# Mutating a Nanobody Against a GntR Family Regulator

The target is a GntR family transcriptional regulator from Micromonosporaceae.

Target sequence: MLLSQSVINTGRANRLQGASVPIPPTMNELISDLLKRIEVGELRPGSQIPSTQELSDHYDLSLSTIHRAVARLREQGVLVGRPGRGVFVAERPQH

Starting nanobody, numbered sequentially along the chain: EVQLVESGGGLVQAGGSLRLSCVASGIDIKDDTMAWYRQPPGNERDWVATIYRTLTWYADSVKGRFTVSRDNAKNTLYLQMNSLEPEDTATYYCWDLNNEIWGQGTLVTVSS

The predicted pose of the binder on its target:
């Protein structure tokens, strides 16, 4: 039995072009919605985002999908993790 | 079809500047989350900058030197790179989160 890269929740290897990037449609909708909430001020810079469980309940998505979406937004500088304290909206850029 | 095409890479001396362009076709990027990534030779891809509407985010290594912007009339994403350093040498890629596509990349080489 070969190790398939099909459906795995391991969050394993990131590869440039195609492996580390493609966003499933449901996760894309979650990410877009979070960004909109940040833009309109519902999720303020420097504030803690709702917990993984709260996000899972609100969007009706698995915990693993929430973790992946949050990880993507942390990779892109939108969110920042603080060990032991949770995940926060990145501070607004200064001039 | 839908594609992103980067351009503007090249060889530049340390301290110099370049402006990269990413032209989108087949989609309208004005409301999309767009980003620049780079892959230094022999290394993994690194995030550089993100833009969503008027909001921008930058990696610490480029903050103050690079500026991401968008021209909606030209459906084009830009990365203005100033005060370039040899460590900025990489292939630069643009990425559209909403459509889940990457460009082909443009090589930037910064010589000392």
């Amino acid at each position: 039995m070969l190790l398939s890269q099909s459906v795995i929740n391991t969050g394993r290897a990131n590869r440039l072009q195609g492996a580390s990037v493609p966003i499933p449609p449901t996760m894309n909708e979650l990410i877009s919605d979070l960004l909109k909430r940040i833009e309109v001020g519902e999720l303020r810079p420097g504030s803690q985002i709702p917990s993984t469980q709260e996000l899972s309940d609100h969007y009706d998505l698995s915990l693993s999908t929430i973790h992946r979406a949050v990880a993507r937004l942390r990779e892109q500088g939108v969110l920042v993790g603080r060990p032991g304290r949770g995940v926060f909206v990145a501070e607004r850029p200064q001039h | 079809e839908v594609q992103l095409v980067e351009s503007g890479g090249g060889l530049v001396q340390a301290g110099g500047s370049l402006r990269l362009s990413c032209v989108a076709s087949g989609i309208d990027i004005k409301d999309d989350t767009m980003a620049w990534y780079r892959q230094p030779p022999g290394n993994e891809r690194d995030w550089v900058a993100t833009i969503y509407r008027t909001l921008t985010w930058y990696a610490d290594s480029v903050k103050g030197r690079f500026t991401v912007s968008r021209d909606n009339a030209k459906n084009t994403l830009y990365l203005q790179m100033n005060s370039l350093e040899p460590e900025d040498t990489a292939t630069y890629y643009c990425w559209d989160l909403n459509n889940e596509i990457w460009g082909q990349g443009t090589l930037v080489t910064v010589s000392s």

Every structure here is computed, and every binding outcome is a prediction drawn from the modelled interface, not a measurement.

## Threonine 33 to leucine

Problem: The binder's Thr33, in CDR1, rests against target Leu35. What happens when it becomes leucine?

Solution: Predicted affinity increases greatly, and this mutant becomes the incumbent, the design on which further mutations are made. The pose shifts, and Leu33 touches target Gln76 as well as Leu35. Binder Tyr37, Trp57 and Leu97 gain contacts with target Gln76, Arg92 and Arg72, respectively. A longer nonpolar side chain probably fills this space better.

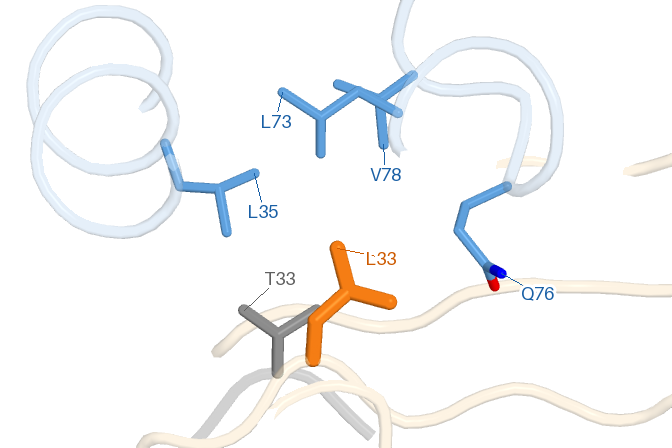
Threonine 33 to leucine, with the old side chain gray, the new one orange, and target Leu35, Leu73, Gln76 and Val78 blue. Throughout, dashed lines are the polar contacts of just the one model drawn; the text follows the consensus of the predictions, so the two can differ.

## Tryptophan 57 to tyrosine

Problem: In CDR2, Trp57 lies against target Gly77, Val78 and Arg92. How does tyrosine compare?

Solution: Predicted affinity is about the same, so the incumbent stays. Tyr57 keeps target Gly77 and Val78 and trades Arg92 for Ala90, while contacts elsewhere are both gained and lost. A smaller aromatic ring seems able to cover this surface about as well.

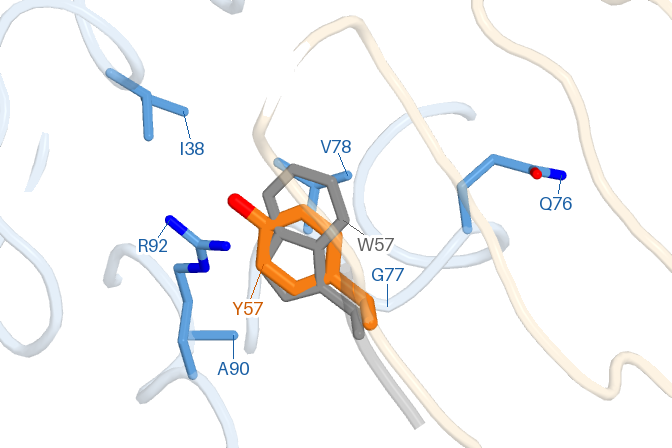
Tryptophan 57 to tyrosine, beside target Gly77, Val78, Ala90 and Arg92.

## Arginine 53 to tyrosine

Problem: Arg53 of CDR2 forms a salt bridge with target Glu39 and leans against it. What does tyrosine do here?

Solution: Predicted affinity decreases. Tyr53 still touches target Glu39, but a neutral ring cannot form the salt bridge, which suggests that the positive charge matters.

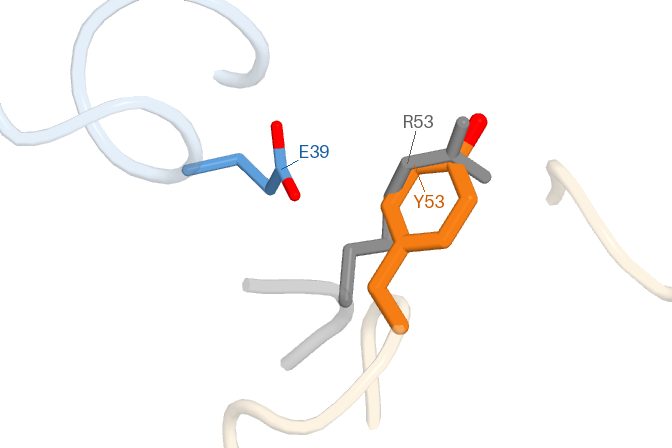
Arginine 53 to tyrosine, with target Glu39.

## Threonine 50 to leucine

Problem: Thr50 in CDR2 touches target Gln76 and hydrogen bonds to its backbone. How does the leucine mutant fare?

Solution: There is a large decrease in predicted affinity, and no reliable bound arrangement emerges. Leucine removes the hydrogen-bonding hydroxyl and adds bulk, and either change could be responsible.

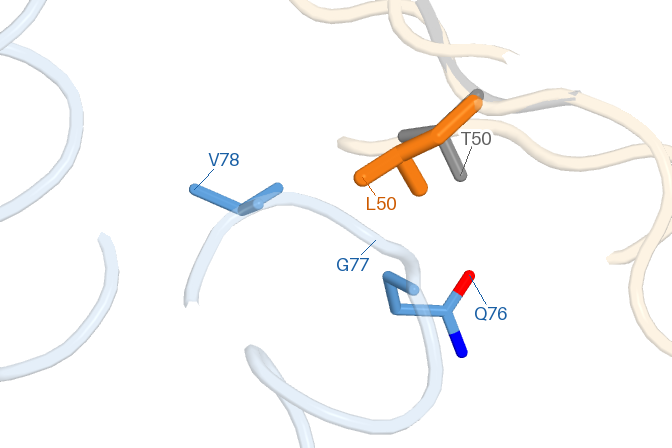
Threonine 50 to leucine, overlaid on the incumbent's pose near target Gln76, Gly77 and Val78.

## Tyrosine 52 to histidine

Problem: The CDR2 residue Tyr52 contacts target Leu35 and Glu39. What follows from a mutation to histidine?

Solution: Predicted affinity holds roughly steady, and the incumbent is kept. In a shifted pose, His52 retains only target Leu35, while binder Asn98 gains a backbone hydrogen bond with target Ile23. The gain may offset the loss, or a ring against Leu35 may be enough.

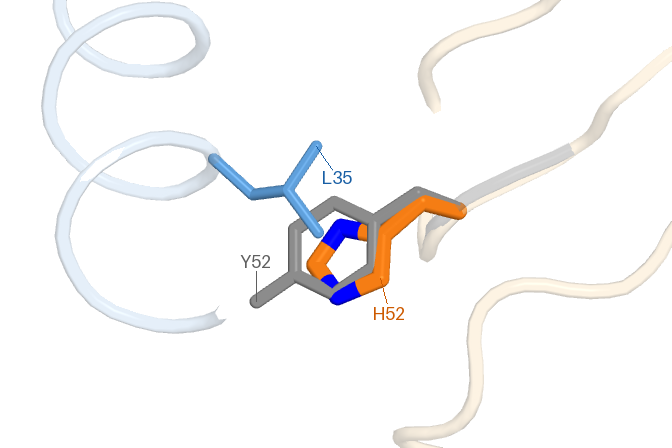
Tyrosine 52 to histidine beside target Leu35, with the earlier binder overlaid on the new pose.

## Leucine 55 to histidine

Problem: Leu55, in CDR2, nestles against target Ile38, Glu39 and Arg92. What is the effect of histidine?

Solution: Predicted affinity decreases sharply. The pose moves, and His55 touches target Pro93 instead. Despite new hydrogen bonds elsewhere, binder Trp47 loses its bond to the backbone of target Gln76, and binder Tyr52 and Trp57 also lose contacts. The polar ring probably fits poorly where leucine met nonpolar Ile38.

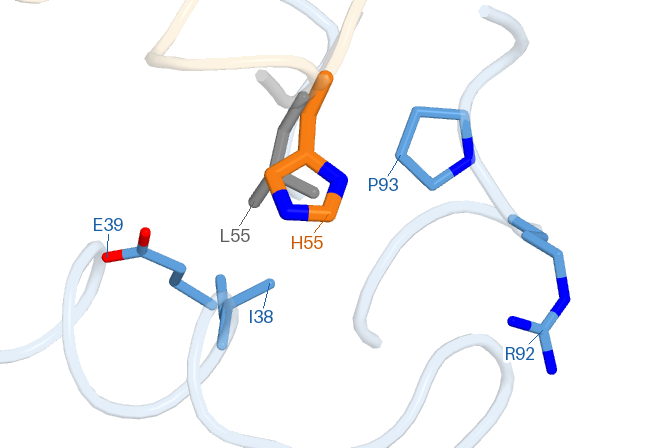
Leucine 55 to histidine, among target Ile38, Glu39, Arg92 and Pro93.

## Threonine 50 to glutamine

Problem: Binder Thr50 hydrogen bonds to the backbone of target Gln76. What if glutamine, also polar, takes its place?

Solution: The mutation greatly decreases predicted affinity, and the binder cannot be placed with confidence. Polarity alone is apparently insufficient, perhaps because glutamine's amide sits too far out to replace a short hydroxyl.

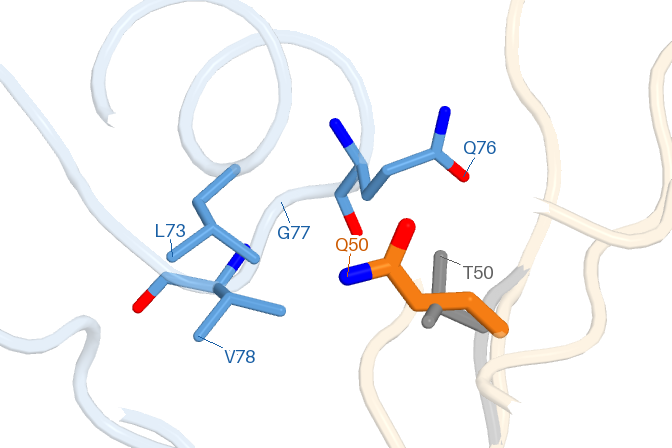
Threonine 50 to glutamine, overlaid on the incumbent's pose near target Leu73, Gln76, Gly77 and Val78.

## Threonine 50 to isoleucine

Problem: Isoleucine branches at the same carbon as threonine. How does it serve in place of binder Thr50, against target Gln76?

Solution: Predicted affinity decreases steeply, with no dependable pose to inspect. Taken with leucine and glutamine, this suggests that the site needs threonine's small size, its hydroxyl or both.

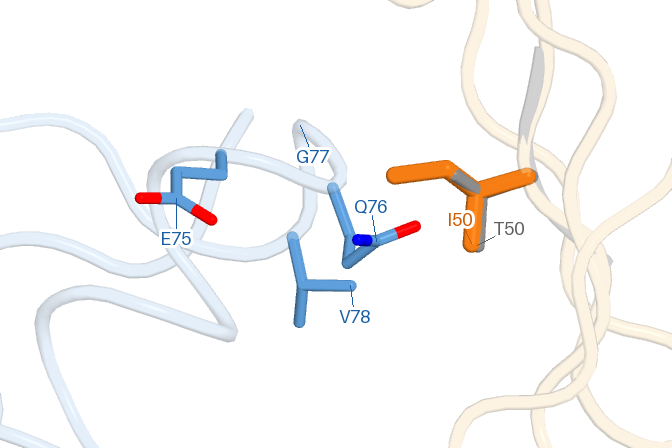
Threonine 50 to isoleucine, overlaid on the incumbent's pose near target Glu75, Gln76, Gly77 and Val78.

## Tryptophan 57 to isoleucine

Problem: Binder Trp57 covers target Gly77, Val78 and Arg92. What results from substituting isoleucine?

Solution: A large decrease in predicted affinity follows, and the binder's placement becomes uncertain. Since tyrosine is tolerated, the likely need is a broad, flat ring, which can lie close to the exposed backbone of a glycine.

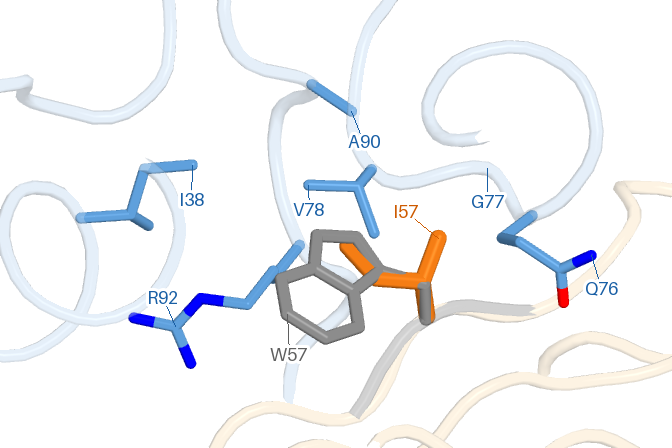
Tryptophan 57 to isoleucine, overlaid on the incumbent's pose near target Gly77, Val78 and Arg92.

## Leucine 33 to valine

Problem: The incumbent's Leu33 spans target Leu35 and Gln76. How does valine perform there?

Solution: With valine, predicted affinity decreases. Val33 touches target Leu35 but not Gln76. Binder Thr50 adds a hydrogen bond to Gln76, while binder Trp57 parts from target Arg92. Valine is nonpolar but probably too short to fill the space.

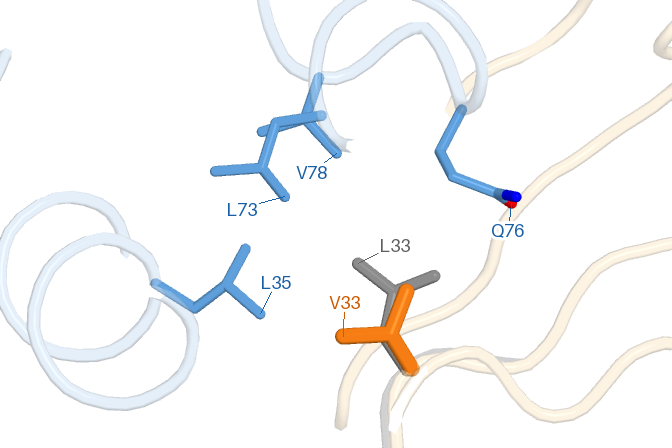
Leucine 33 to valine, with target Leu35, Leu73, Gln76 and Val78.

## Leucine 33 to asparagine

Problem: Asparagine resembles leucine in outline but is polar. What happens when it replaces binder Leu33, between target Leu35 and Gln76?

Solution: This mutant shows a decrease in predicted affinity. Asn33 keeps target Leu35 and hydrogen bonds to Gln76, but binder Tyr37 transfers its hydrogen bond and contact from target Gln76 to Glu75. The new bond probably does not repay the lost nonpolar contact and the cost of stripping water from an amide.

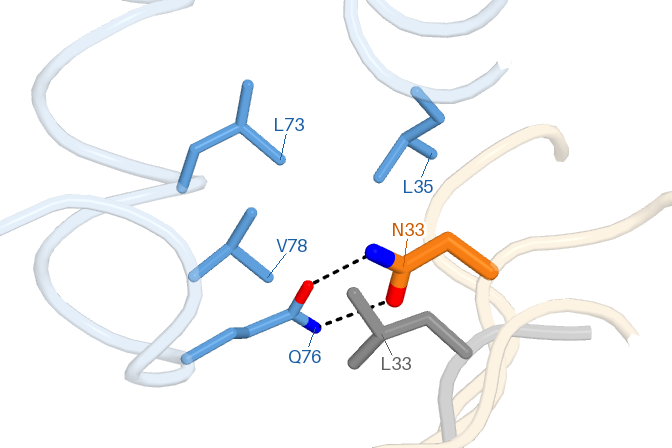
Leucine 33 to asparagine, with target Leu35, Leu73, Gln76 and Val78.

## Tryptophan 57 to methionine

Problem: What changes if flexible methionine replaces binder Trp57 against target Gly77, Val78 and Arg92?

Solution: Predicted affinity decreases greatly. Met57 touches the same residues, so its own contacts do not explain the result. The pose shifts, however: binder Tyr37 and Trp47 lose interactions with target Gln76, and binder Leu97 leaves target Arg72. A rigid aromatic ring may help seat the wider interface.

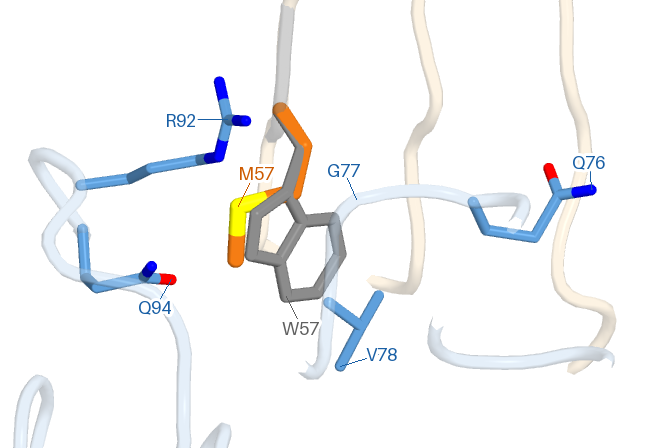
Tryptophan 57 to methionine near target Gly77, Val78 and Arg92, with the earlier binder overlaid on the new pose.

## Asparagine 98 to alanine

Problem: In the incumbent, Asn98 of CDR3 only grazes target Asn28 and Ser32. What does alanine bring?

Solution: Predicted affinity increases, and the mutant, carrying Leu33 and Ala98, becomes the incumbent. The backbone of Ala98 hydrogen bonds to that of target Ile23, and binder Trp95 gains contact with target Gln76. Trimming an underused polar side chain may let the loop settle closer.

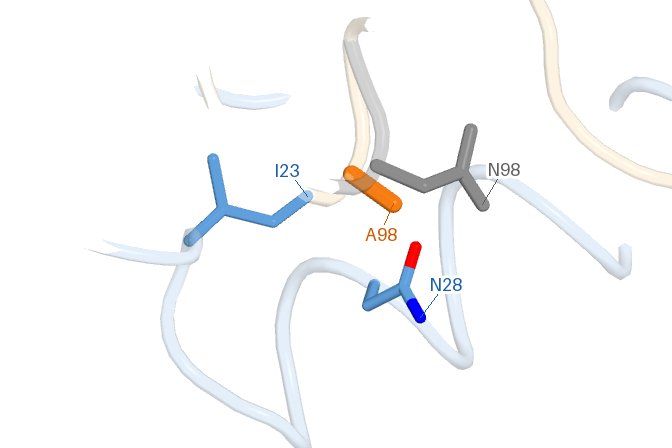
Asparagine 98 to alanine near target Ile23 and Asn28, with the earlier binder overlaid on the new pose.

## Glutamate 100 to isoleucine

Problem: Glu100, in CDR3, touches target Ile23 and forms a salt bridge with target Arg72. How does isoleucine compare?

Solution: The result is a decrease in predicted affinity. Ile100 makes no consistent contact with the target, and binder Trp95 loses target Gln76. The likely cause is a charge pair given up with no hydrophobic contact in return.

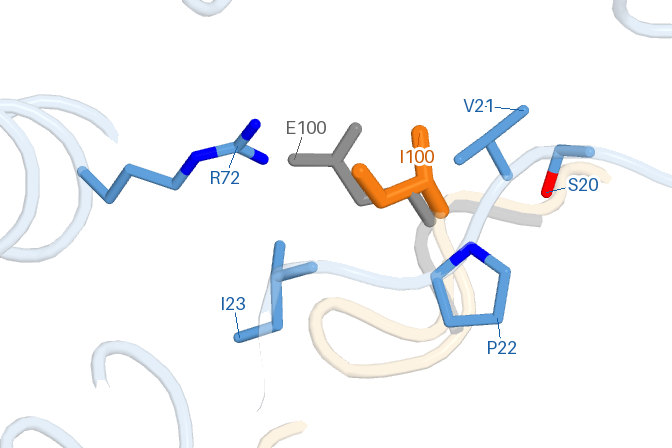
Glutamate 100 to isoleucine, near target Pro22, Ile23 and Arg72.

## Leucine 55 to asparagine

Problem: Binder Leu55 now rests on target Ile38 and Glu39. What is the effect of asparagine?

Solution: Predicted affinity decreases by a wide margin. Asn55 leaves both residues and instead touches and hydrogen bonds to target Arg92. As with histidine, a polar group seems a poor substitute for nonpolar contact with Ile38.

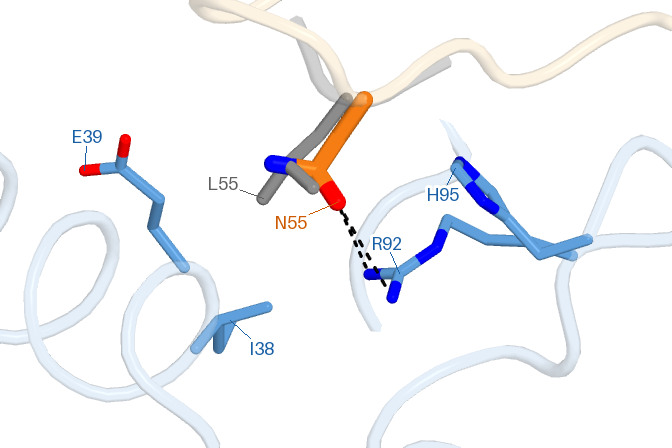
Leucine 55 to asparagine, among target Ile38, Glu39, Arg92 and His95.

## Arginine 53 to glutamate

Problem: Binder Arg53 pairs with target Glu39 in a salt bridge. How does the glutamate mutant fare?

Solution: Reversing the charge decreases predicted affinity. The pose shifts, and Glu53 lies against target Glu39, where the negative charges probably repel. Like the tyrosine mutant, this points to the value of the salt bridge.

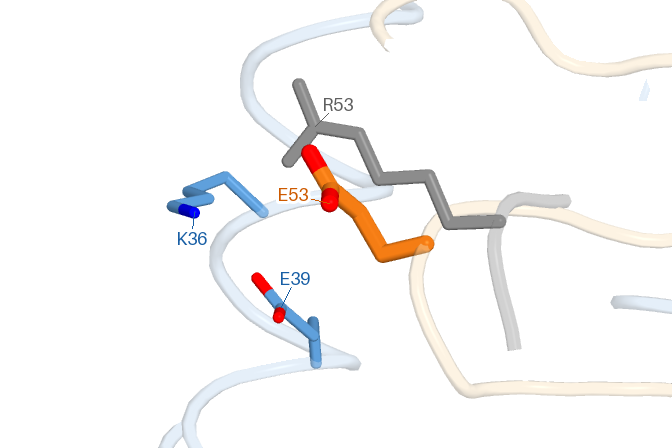
Arginine 53 to glutamate, with target Lys36 and Glu39.

## Leucine 55 to lysine

Problem: Binder Leu55 contacts target Ile38 and the acidic Glu39. What happens with a positively charged lysine?

Solution: Predicted affinity decreases sharply. In a shifted pose, Lys55 touches target Glu39 but loses Ile38 and sits near the positive Arg92, which binder Trp57 no longer contacts. Repulsion may contribute, but every replacement at position 55 loses Ile38, making that the likelier common cause.

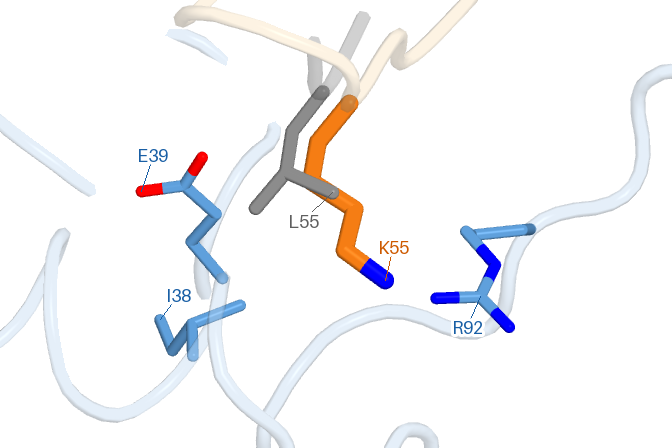
Leucine 55 to lysine, among target Ile38, Glu39 and Arg92.

## Leucine 33 to arginine

Problem: Binder Leu33 sits against target Leu35 and Gln76. What does arginine do in its place?

Solution: The decrease in predicted affinity is large, and no trustworthy pose emerges. Arginine is probably too long and too charged for this partly nonpolar space.

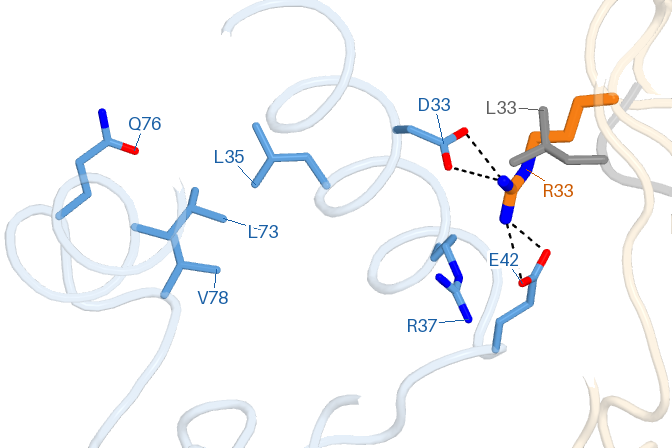
Leucine 33 to arginine, overlaid on the incumbent's pose near target Leu35, Leu73, Gln76 and Val78.

## What this target wants from a binder

The best design carries threonine 33 to leucine and asparagine 98 to alanine. Its interface is modelled with confidence, and its predicted affinity is far above that of the starting nanobody.

Final sequence: EVQLVESGGGLVQAGGSLRLSCVASGIDIKDDLMAWYRQPPGNERDWVATIYRTLTWYADSVKGRFTVSRDNAKNTLYLQMNSLEPEDTATYYCWDLANEIWGQGTLVTVSS

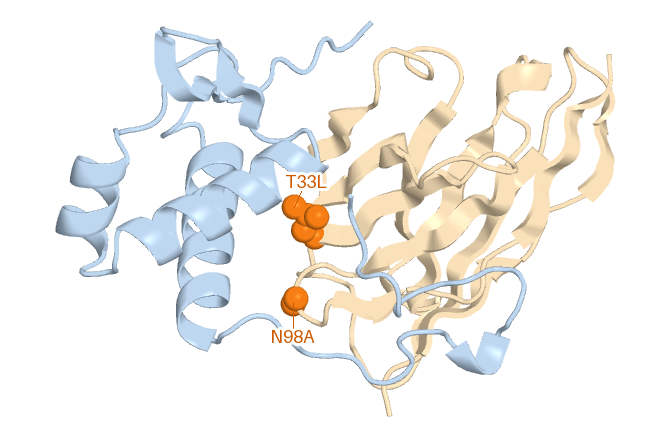
The final complex, with the target pale blue, the binder pale orange, and the mutated side chains Leu33 and Ala98 as orange spheres.

The predictions favor a binder that closely surrounds target Gln76, here using Leu33, Thr50, Trp95 and the framework residues Tyr37 and Trp47. Of these, only positions 33 and 50 are tested by mutation. Position 33 does best with leucine, nonpolar and long enough to reach both target Leu35 and Gln76. Position 50 does best with threonine, small and able to hydrogen bond to the target's backbone.

Nearby, the predictions favor nonpolar leucine at binder position 55, against target Ile38, and an aromatic ring at 57, over target Gly77 and Val78. Position 52 accepts tyrosine or histidine. Complementary charges are preferred: positive at 53 for target Glu39, and negative at 100 for target Arg72. At 98, where the backbone makes the contact, small alanine is favored over asparagine.

The mutations to avoid most, by these predictions, are larger residues at 50, polar or charged ones at 55, nonaromatic ones at 57 and arginine at 33. Shortening Leu33, making it polar or giving up either salt bridge also decreases predicted affinity, though less severely.